Researcher: The target is a bacterial SnoaL-like domain-containing protein: MTENKQTIQNYIDGFIASDHHKILSCLTDDVTWDIPGMFSISGKEAFDKEIENDNFEGSPTIQIIRMVEENDIVIAEGAVQGKMKNGGLLDALFCDVFHMRGGKIKHLTSYLMNK

The starting design is a 93-residue minibinder: SEEEKEKEKEVIEKAIKLMERIKEAGSVDKEDVKEMKKIMSESTNSSYYLIFLFFYLFLRSKGKGGKEVKLSPSSLTHVSMMIAQLKALLEKL

Modelled complex:
Amino acid sequence: MTENKQTIQNYIDGFIASDHHKILSCLTDDVTWDIPGMFSISGKEAFDKEIENDNFEGSPTIQIIRMVEENDIVIAEGAVQGKMKNGGLLDALFCDVFHMRGGKIKHLTSYLMNK
Amino acid sequence: SEEEKEKEKEVIEKAIKLMERIKEAGSVDKEDVKEMKKIMSESTNSSYYLIFLFFYLFLRSKGKGGKEVKLSPSSLTHVSMMIAQLKALLEKL
Repeated sequence: MTENKQTIQNYIDGFIASDHHKILSCLTDDVTWDIPGMFSISGKEAFDKEIENDNFEGSPTIQIIRMVEENDIVIAEGAVQGKMKNGGLLDALFCDVFHMRGGKIKHLTSYLMNK
Repeated sequence: SEEEKEKEKEVIEKAIKLMERIKEAGSVDKEDVKEMKKIMSESTNSSYYLIFLFFYLFLRSKGKGGKEVKLSPSSLTHVSMMIAQLKALLEKL
């Protein structure tokens, strides 16, 4: 596994464990996170506020289906499940595009859809 | 259950009404963001929750700073497409 893929694995493991320090250690100071047309944030402080969502109970479960890497880009395809406090269940597929710099995430574009 | 299905219909209808009001007004303010957050928290169905989440995130990005923000033509088209998606799902219930 490459350094970049290992960073992405650590990042995902951080979300599963709700480990803010682990997640933030995977990011550059000037990280950006975009969900096209919906959401855009910059910097670790803003990113940290998005790690957890008040509508959810506990941390998510996440499965990586595959990761592909070309140059400084890692694409991770996977699935995420979250238990909602009101008793609902999030069950979605994702495709995250990571632009890496120095073994850390510089820019994240997220695509999510229902299964 | 029939009771759960009826509650979900009500939540979807609230979301559509908010989206249509925003489309007609052509703008978003902080009260719209608060209302969508409440609607989103009432949904228990993953099929609609992601639409609600994405719309909430969109509104939150526009409602930052507490001022009314006018929506671009492309943003209004996006809102219209979300309305159509929710109406189609509502008919399947």

Where does it sit?

Modeller: The structures and binding changes here are computed predictions, not measurements. The site combines hydrophobic strand residues of the target, including I35, M38, F39, M84, L90 and L112, with polar loop residues such as N55, N86 and N114. The binder's third helix lays Y49, L50, F54, L57 and F58 against the site, and its R60 forms a salt bridge with target E50. The backbone of binder S41 and S43 hydrogen-bonds to target N86. Each round's substitutions are made in the reference, the best binder so far, and judged against it.

Researcher: What does S41→Q + S74→A do?

Modeller: It is predicted to be neutral, so the reference stays. In the second helix, Q41 keeps the backbone bond to target N86 and adds a hydrogen bond to target N55, with no evident payoff. Position 74, in the fourth helix, has no lasting target contact either way.

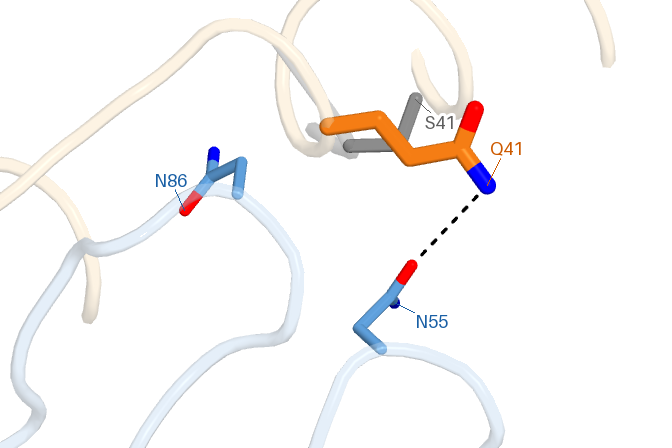
S41→Q beside target N55 and N86, with the old side chain gray, the new one orange and target residues blue. Throughout, dashed lines are the polar contacts of just the one model drawn; the description keeps to bonds found in a majority of the models.

Researcher: And K37→E + T44→K + S61→H?

Modeller: A predicted loss. In the reference, K37 makes no steady contact, loop residue T44 rests on target N86, and S61 grazes target M38. The variant cannot be placed reliably, so its contacts offer no explanation.

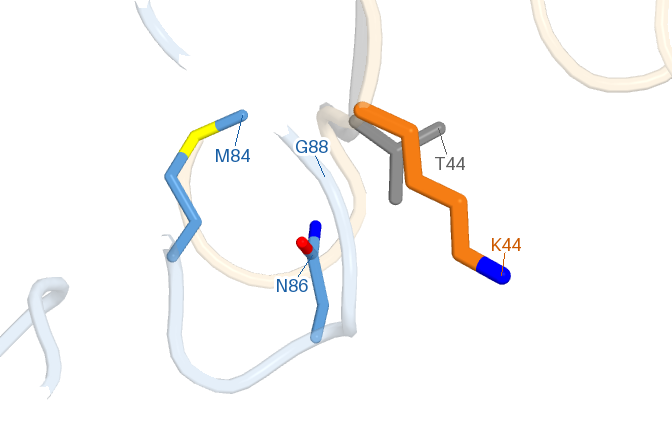
T44→K with target M84, N86 and G88.

Researcher: What about T44→K + S46→P + Y49→I?

Modeller: This is predicted to be beneficial and becomes the reference. K44 hydrogen-bonds to the backbone of target N86 and reaches G88. P46 gives up serine's contact with target L90 and its hydrogen bond to D91, though proline often suits the start of a helix. Where Y49 met target F56 and M84, I49 nestles against M84, G88, L89 and L90, suggesting that a compact, branched hydrophobe fits this patch. Binder K37 and M40 also gain contact with target N55, while M82 leaves target M38. No single substitution can take the credit.

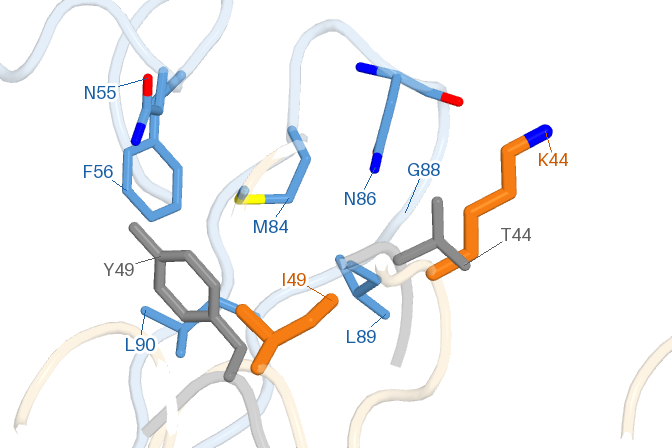
Y49→I and T44→K amid target N55, F56, M84, N86, G88, L89 and L90.

Researcher: How does S41→Q fare alone?

Modeller: It is expected to reduce affinity. S41 bonds to target N86 through its backbone, and the Q41 variant has no dependable placement. The same glutamine appeared in a neutral pair earlier, so its effect may depend on the surrounding sequence.

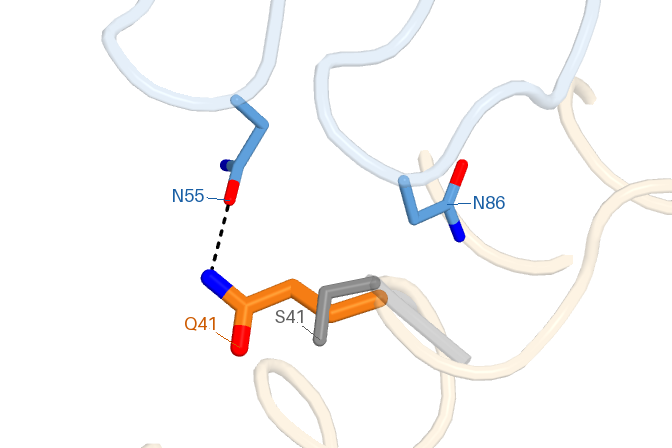
S41→Q near target N55 and N86.

Researcher: Then M40→Q + L50→M?

Modeller: A large predicted loss. M40 lies against target N55, and L50 sits among target L90, L112, M113 and N114. Flexible methionine may fill that space less well than leucine, but the new pose is uncertain and either substitution could be responsible.

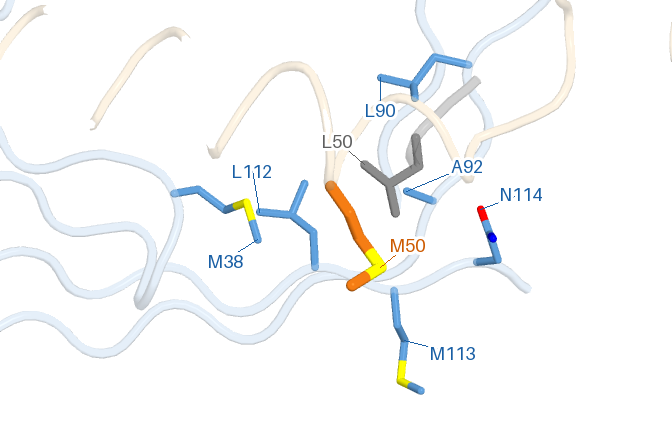
L50→M, overlaid on the reference's pose, with target M38, L90, A92, L112, M113 and N114.

Researcher: What happens with L50→Y + L53→K + F58→Y?

Modeller: The variant is far inferior by the score. L53 only brushes target N53, while L50 and F58 cover hydrophobic surface, the latter at target M38. Adding bulk and polar groups to this face could be costly, though no trustworthy complex emerges to show it.

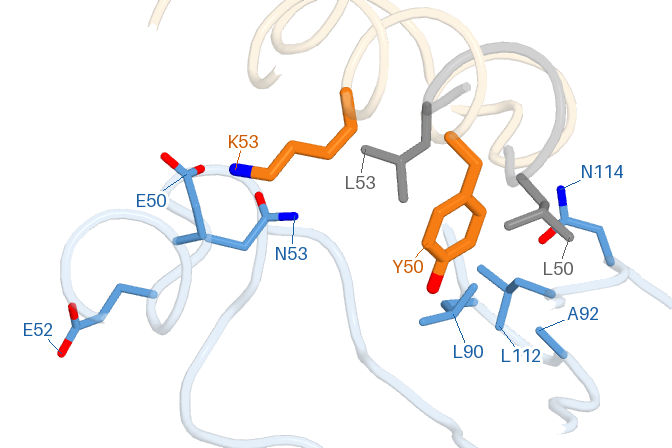
L50→Y and L53→K with target E50, E52, N53, L90, A92, L112 and N114.

Researcher: And I49→L + L57→W + H78→Y?

Modeller: That is predicted to be deleterious. It reshapes I49 and enlarges both L57, which leans on target F39, and H78, which skims target G37 and M38. Crowding is plausible, but the variant's position is unresolved.

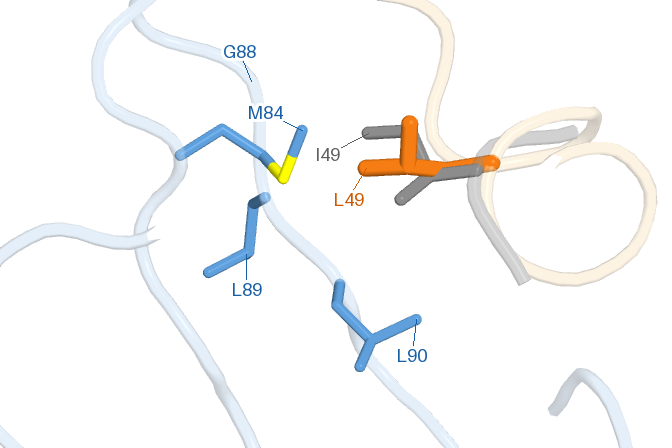
I49→L facing target M84, G88, L89 and L90.

Researcher: What about K44→R + L50→F?

Modeller: Affinity is expected to fall sharply, and the new contacts cannot be read with confidence. Arginine preserves the charge of K44 beside target N86, whereas phenylalanine puts a rigid ring where L50 meets target L90 and L112. The ring may be too large, although its effect is not isolated.

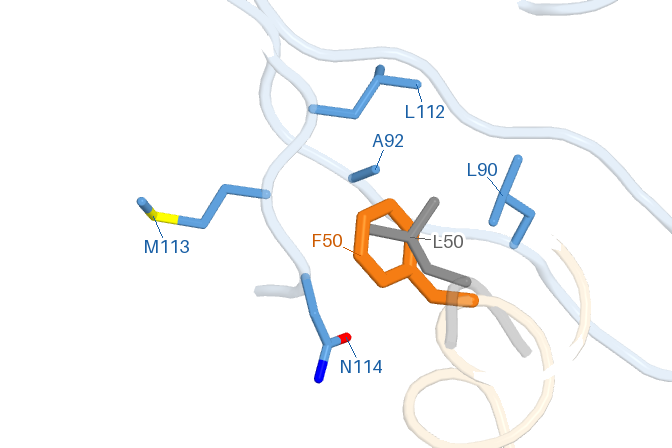
L50→F with target L90, A92, L112, M113 and N114.

Researcher: How about K37→A + L50→A + F54→M?

Modeller: Predicted to be neutral, so it is not carried forward. A37 loses lysine's salt bridge to target D54, A50 retains only target N114, and M54 keeps target M38 and L112 but loses I35. Nearby, binder M40 gains target M84, and the bonding around target N86 rearranges. That may compensate, but the contacts do not clearly explain why so much trimming is tolerated.

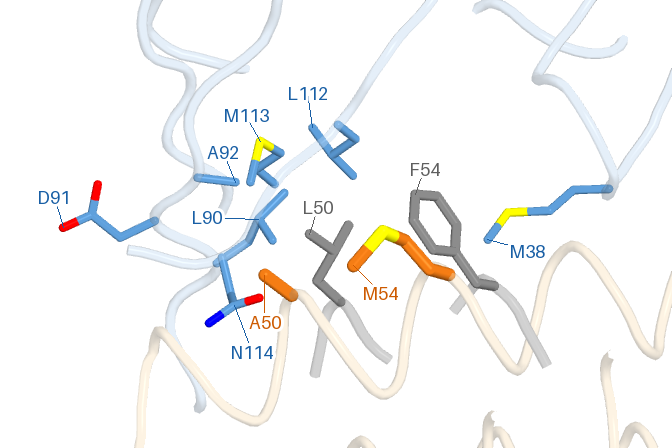
L50→A and F54→M with target M38, L90, D91, A92, L112, M113 and N114.

Researcher: And K37→Q + P46→A + R60→Y?

Modeller: This is predicted to be strongly deleterious. It removes the charges behind two salt bridges, K37 to target D54 and R60 to target E50, along with a proline that lightly touches target L89. Lost charge pairing is a reasonable guess, with no reliable pose to confirm it.

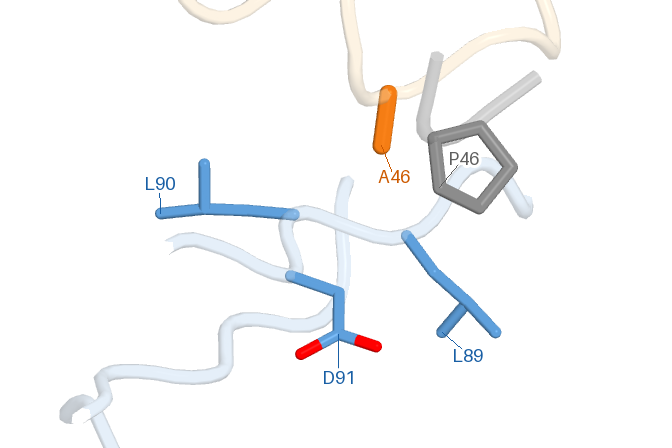
P46→A beside target L89, L90 and D91.

Researcher: What does K37→D + S47→D + I49→W do?

Modeller: It brings a large predicted loss and an uncertain placement. D37 could repel target D54, which K37 attracts, and tryptophan may overfill the patch that I49 occupies. Aspartate also adds negative charge at position 47, whose backbone bonds to target N114 in the reference.

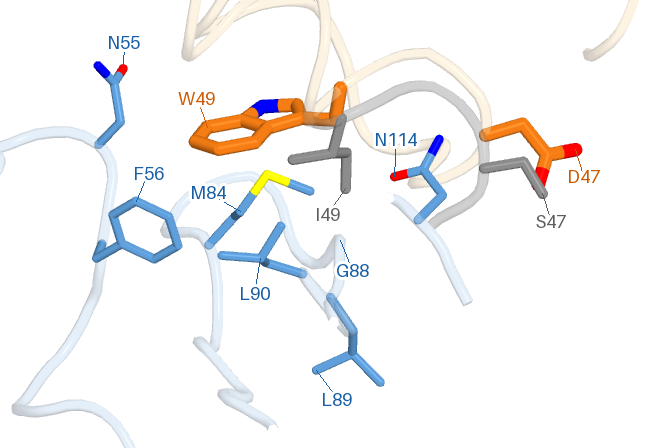
I49→W and S47→D with target N55, F56, M84, G88, L89, L90 and N114.

Researcher: And S47→K + F54→L?

Modeller: The pair is expected to enhance affinity greatly and becomes the reference. K47 keeps the backbone bond to target N114. F54 touched target I35, M38 and L112, whereas L54 touches only I35, yet binder L50 now reaches target A92 and binder M82 regains target M38. The smaller side chain may let its neighbours settle more closely, but the lysine could contribute too.

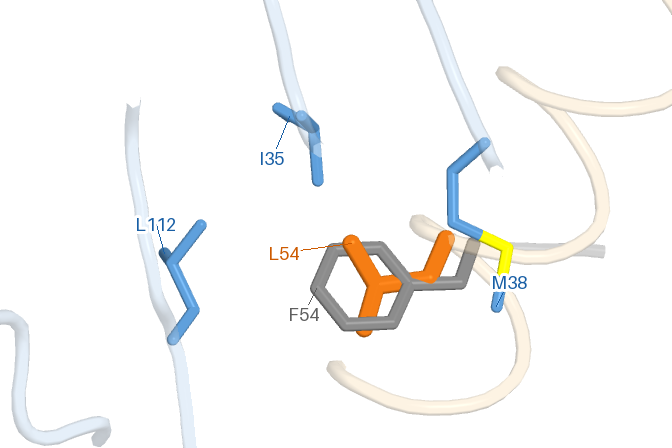
F54→L with target I35, M38 and L112.

Researcher: What about M40→Q + K44→H?

Modeller: It is inferior by the score. Q40 trades methionine's packing against target N55 for a hydrogen bond, and binder K37 gains a backbone bond there too. H44 keeps its hold on target N86 but loses G88. Extra hydrogen bonds may not repay lost packing, since exposed polar groups already bond well with water.

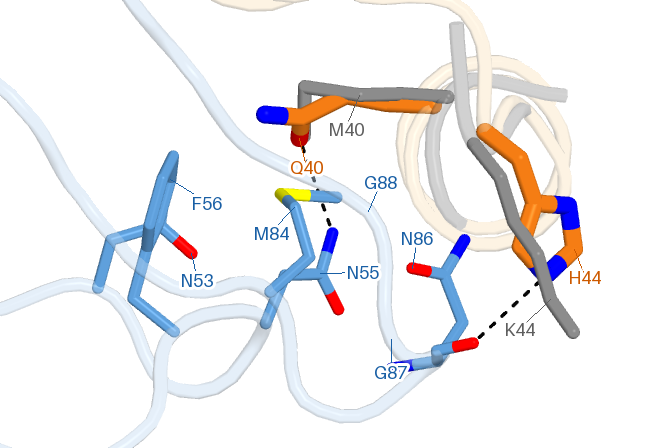
K44→H and M40→Q with target N53, N55, F56, M84, N86, G87 and G88.

Researcher: Then K37→S + I49→L?

Modeller: A large loss is predicted. S37 hydrogen-bonds to target N55 but gives up the salt bridge to D54. L49 keeps target M84, L89 and L90 but loses G88, while binder L53 picks up target F56. Both the missing charge and the altered branching could matter.

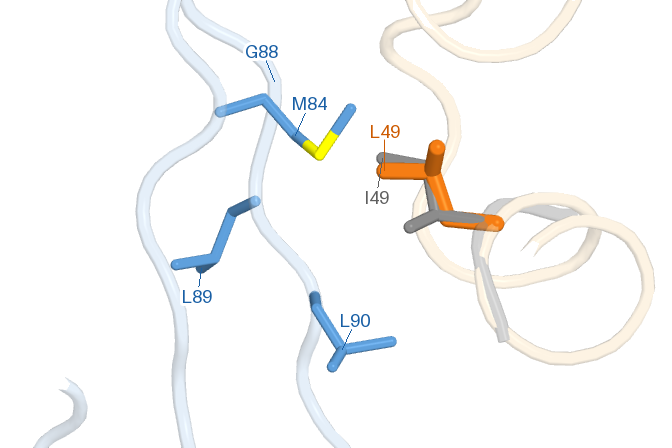
I49→L against target M84, G88, L89 and L90.

Researcher: How does I49→N + L57→N fare?

Modeller: It is expected to reduce affinity severely. The reference uses these side chains to cover target M84, L89, L90 and F39, which offer an amide little bonding in return for shedding water. That is an inference, as the variant's pose is unreliable.

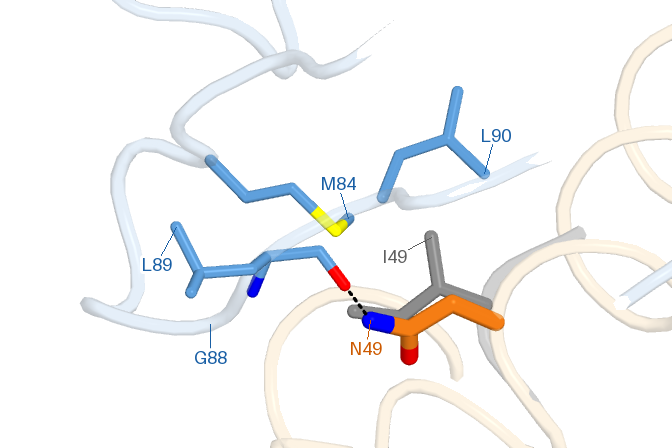
I49→N with target M84, G88, L89 and L90.

Researcher: And K37→A by itself?

Modeller: Predicted to be deleterious. Alanine loses the salt bridge to target D54 and hardly reaches N55, and new contacts from binder K47 to target N114 and binder L53 to target F56 do not make up for it. This isolates the value of lysine here, although the earlier neutral combination containing A37 shows that context matters.

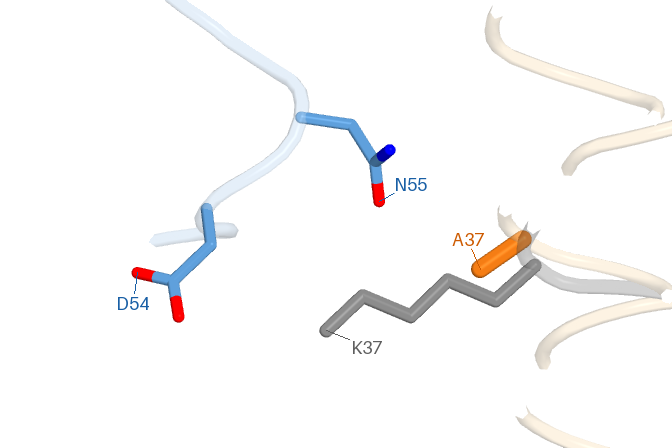
K37→A beside target D54 and N55.

Researcher: What about K44→M + L50→M + L54→T?

Modeller: Far inferior by the score, with no convincing placement. The set alters K44's grip on the target's N86 loop, L50's broad contact from target L90 to N114, and L54's contact with target I35. Threonine is smaller and more polar than leucine, but the blame cannot be divided.

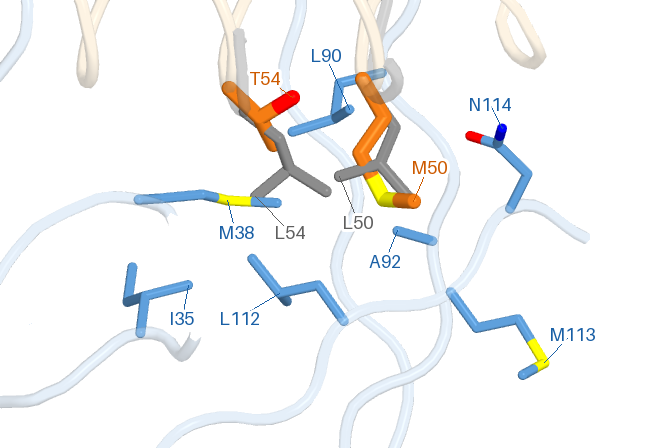
L50→M and L54→T with target I35, M38, L90, A92, L112, M113 and N114.

Researcher: And G66→K?

Modeller: A predicted gain, making this the new reference. Neither residue makes a steady target contact from this binder loop, so the interface does not explain it. Lysine might stiffen the loop or add helpful positive charge, but both ideas are speculative.

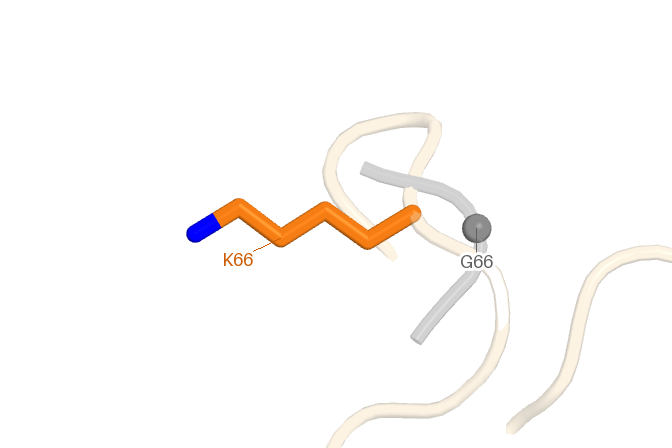
G66→K, with no target residue close enough to be drawn.

Researcher: What does K44→N do?

Modeller: It is expected to reduce affinity. K44 lies along target N86 and G88, while the shorter asparagine only grazes them, suggesting that lysine's reach is useful.

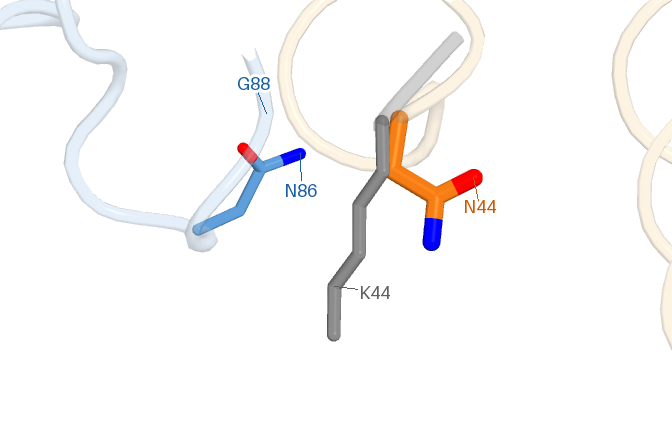
K44→N beside target N86 and G88.

Researcher: Which design comes out best overall?

Modeller: The one carrying T44→K + S46→P + S47→K + Y49→I + F54→L + G66→K. It is far superior to the start by the score, with a confidently predicted interface: SEEEKEKEKEVIEKAIKLMERIKEAGSVDKEDVKEMKKIMSESKNPKYILIFLLFYLFLRSKGKGKKEVKLSPSSLTHVSMMIAQLKALLEKL

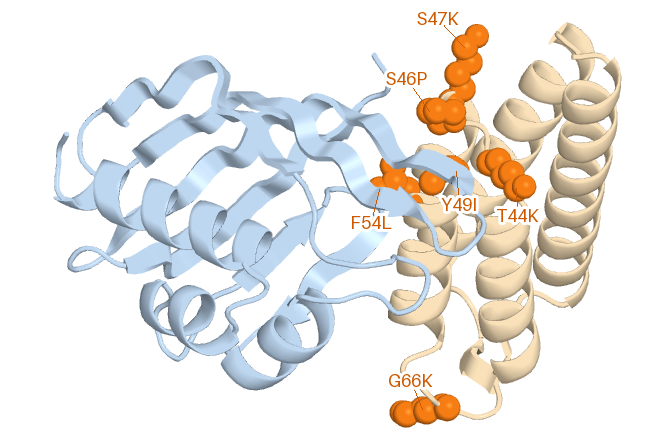
The whole final complex, with the target pale blue, the binder pale orange and side chains that differ from the start as orange spheres.

Researcher: So what does this target want from a binder?

Modeller: The predictions favor a mostly aliphatic face on the third helix: I49 against target M84 and G88 through L90, L50 against target L90, A92 and L112 through N114, L54 on target I35, and L57 on target F39. Binder F58 and M82 cover target M38, and P46 meets target L89.

Around that core, they favor positive side chains, with K37 paired to target D54 and R60 to target E50, and a long lysine at 44 along the target's N86 loop. Backbone bonds run from binder S41 and S43 to target N86 and from K47 to target N114. K66 helps without a steady contact.

They argue against removing the charge at 37, shortening 44 to asparagine, and putting polar residues on the hydrophobic face. Every attempt to replace I49, or to put methionine or an aromatic ring at 50, is also a predicted loss, though always alongside other substitutions. An added hydrogen bond is not by itself a sign of better predicted binding.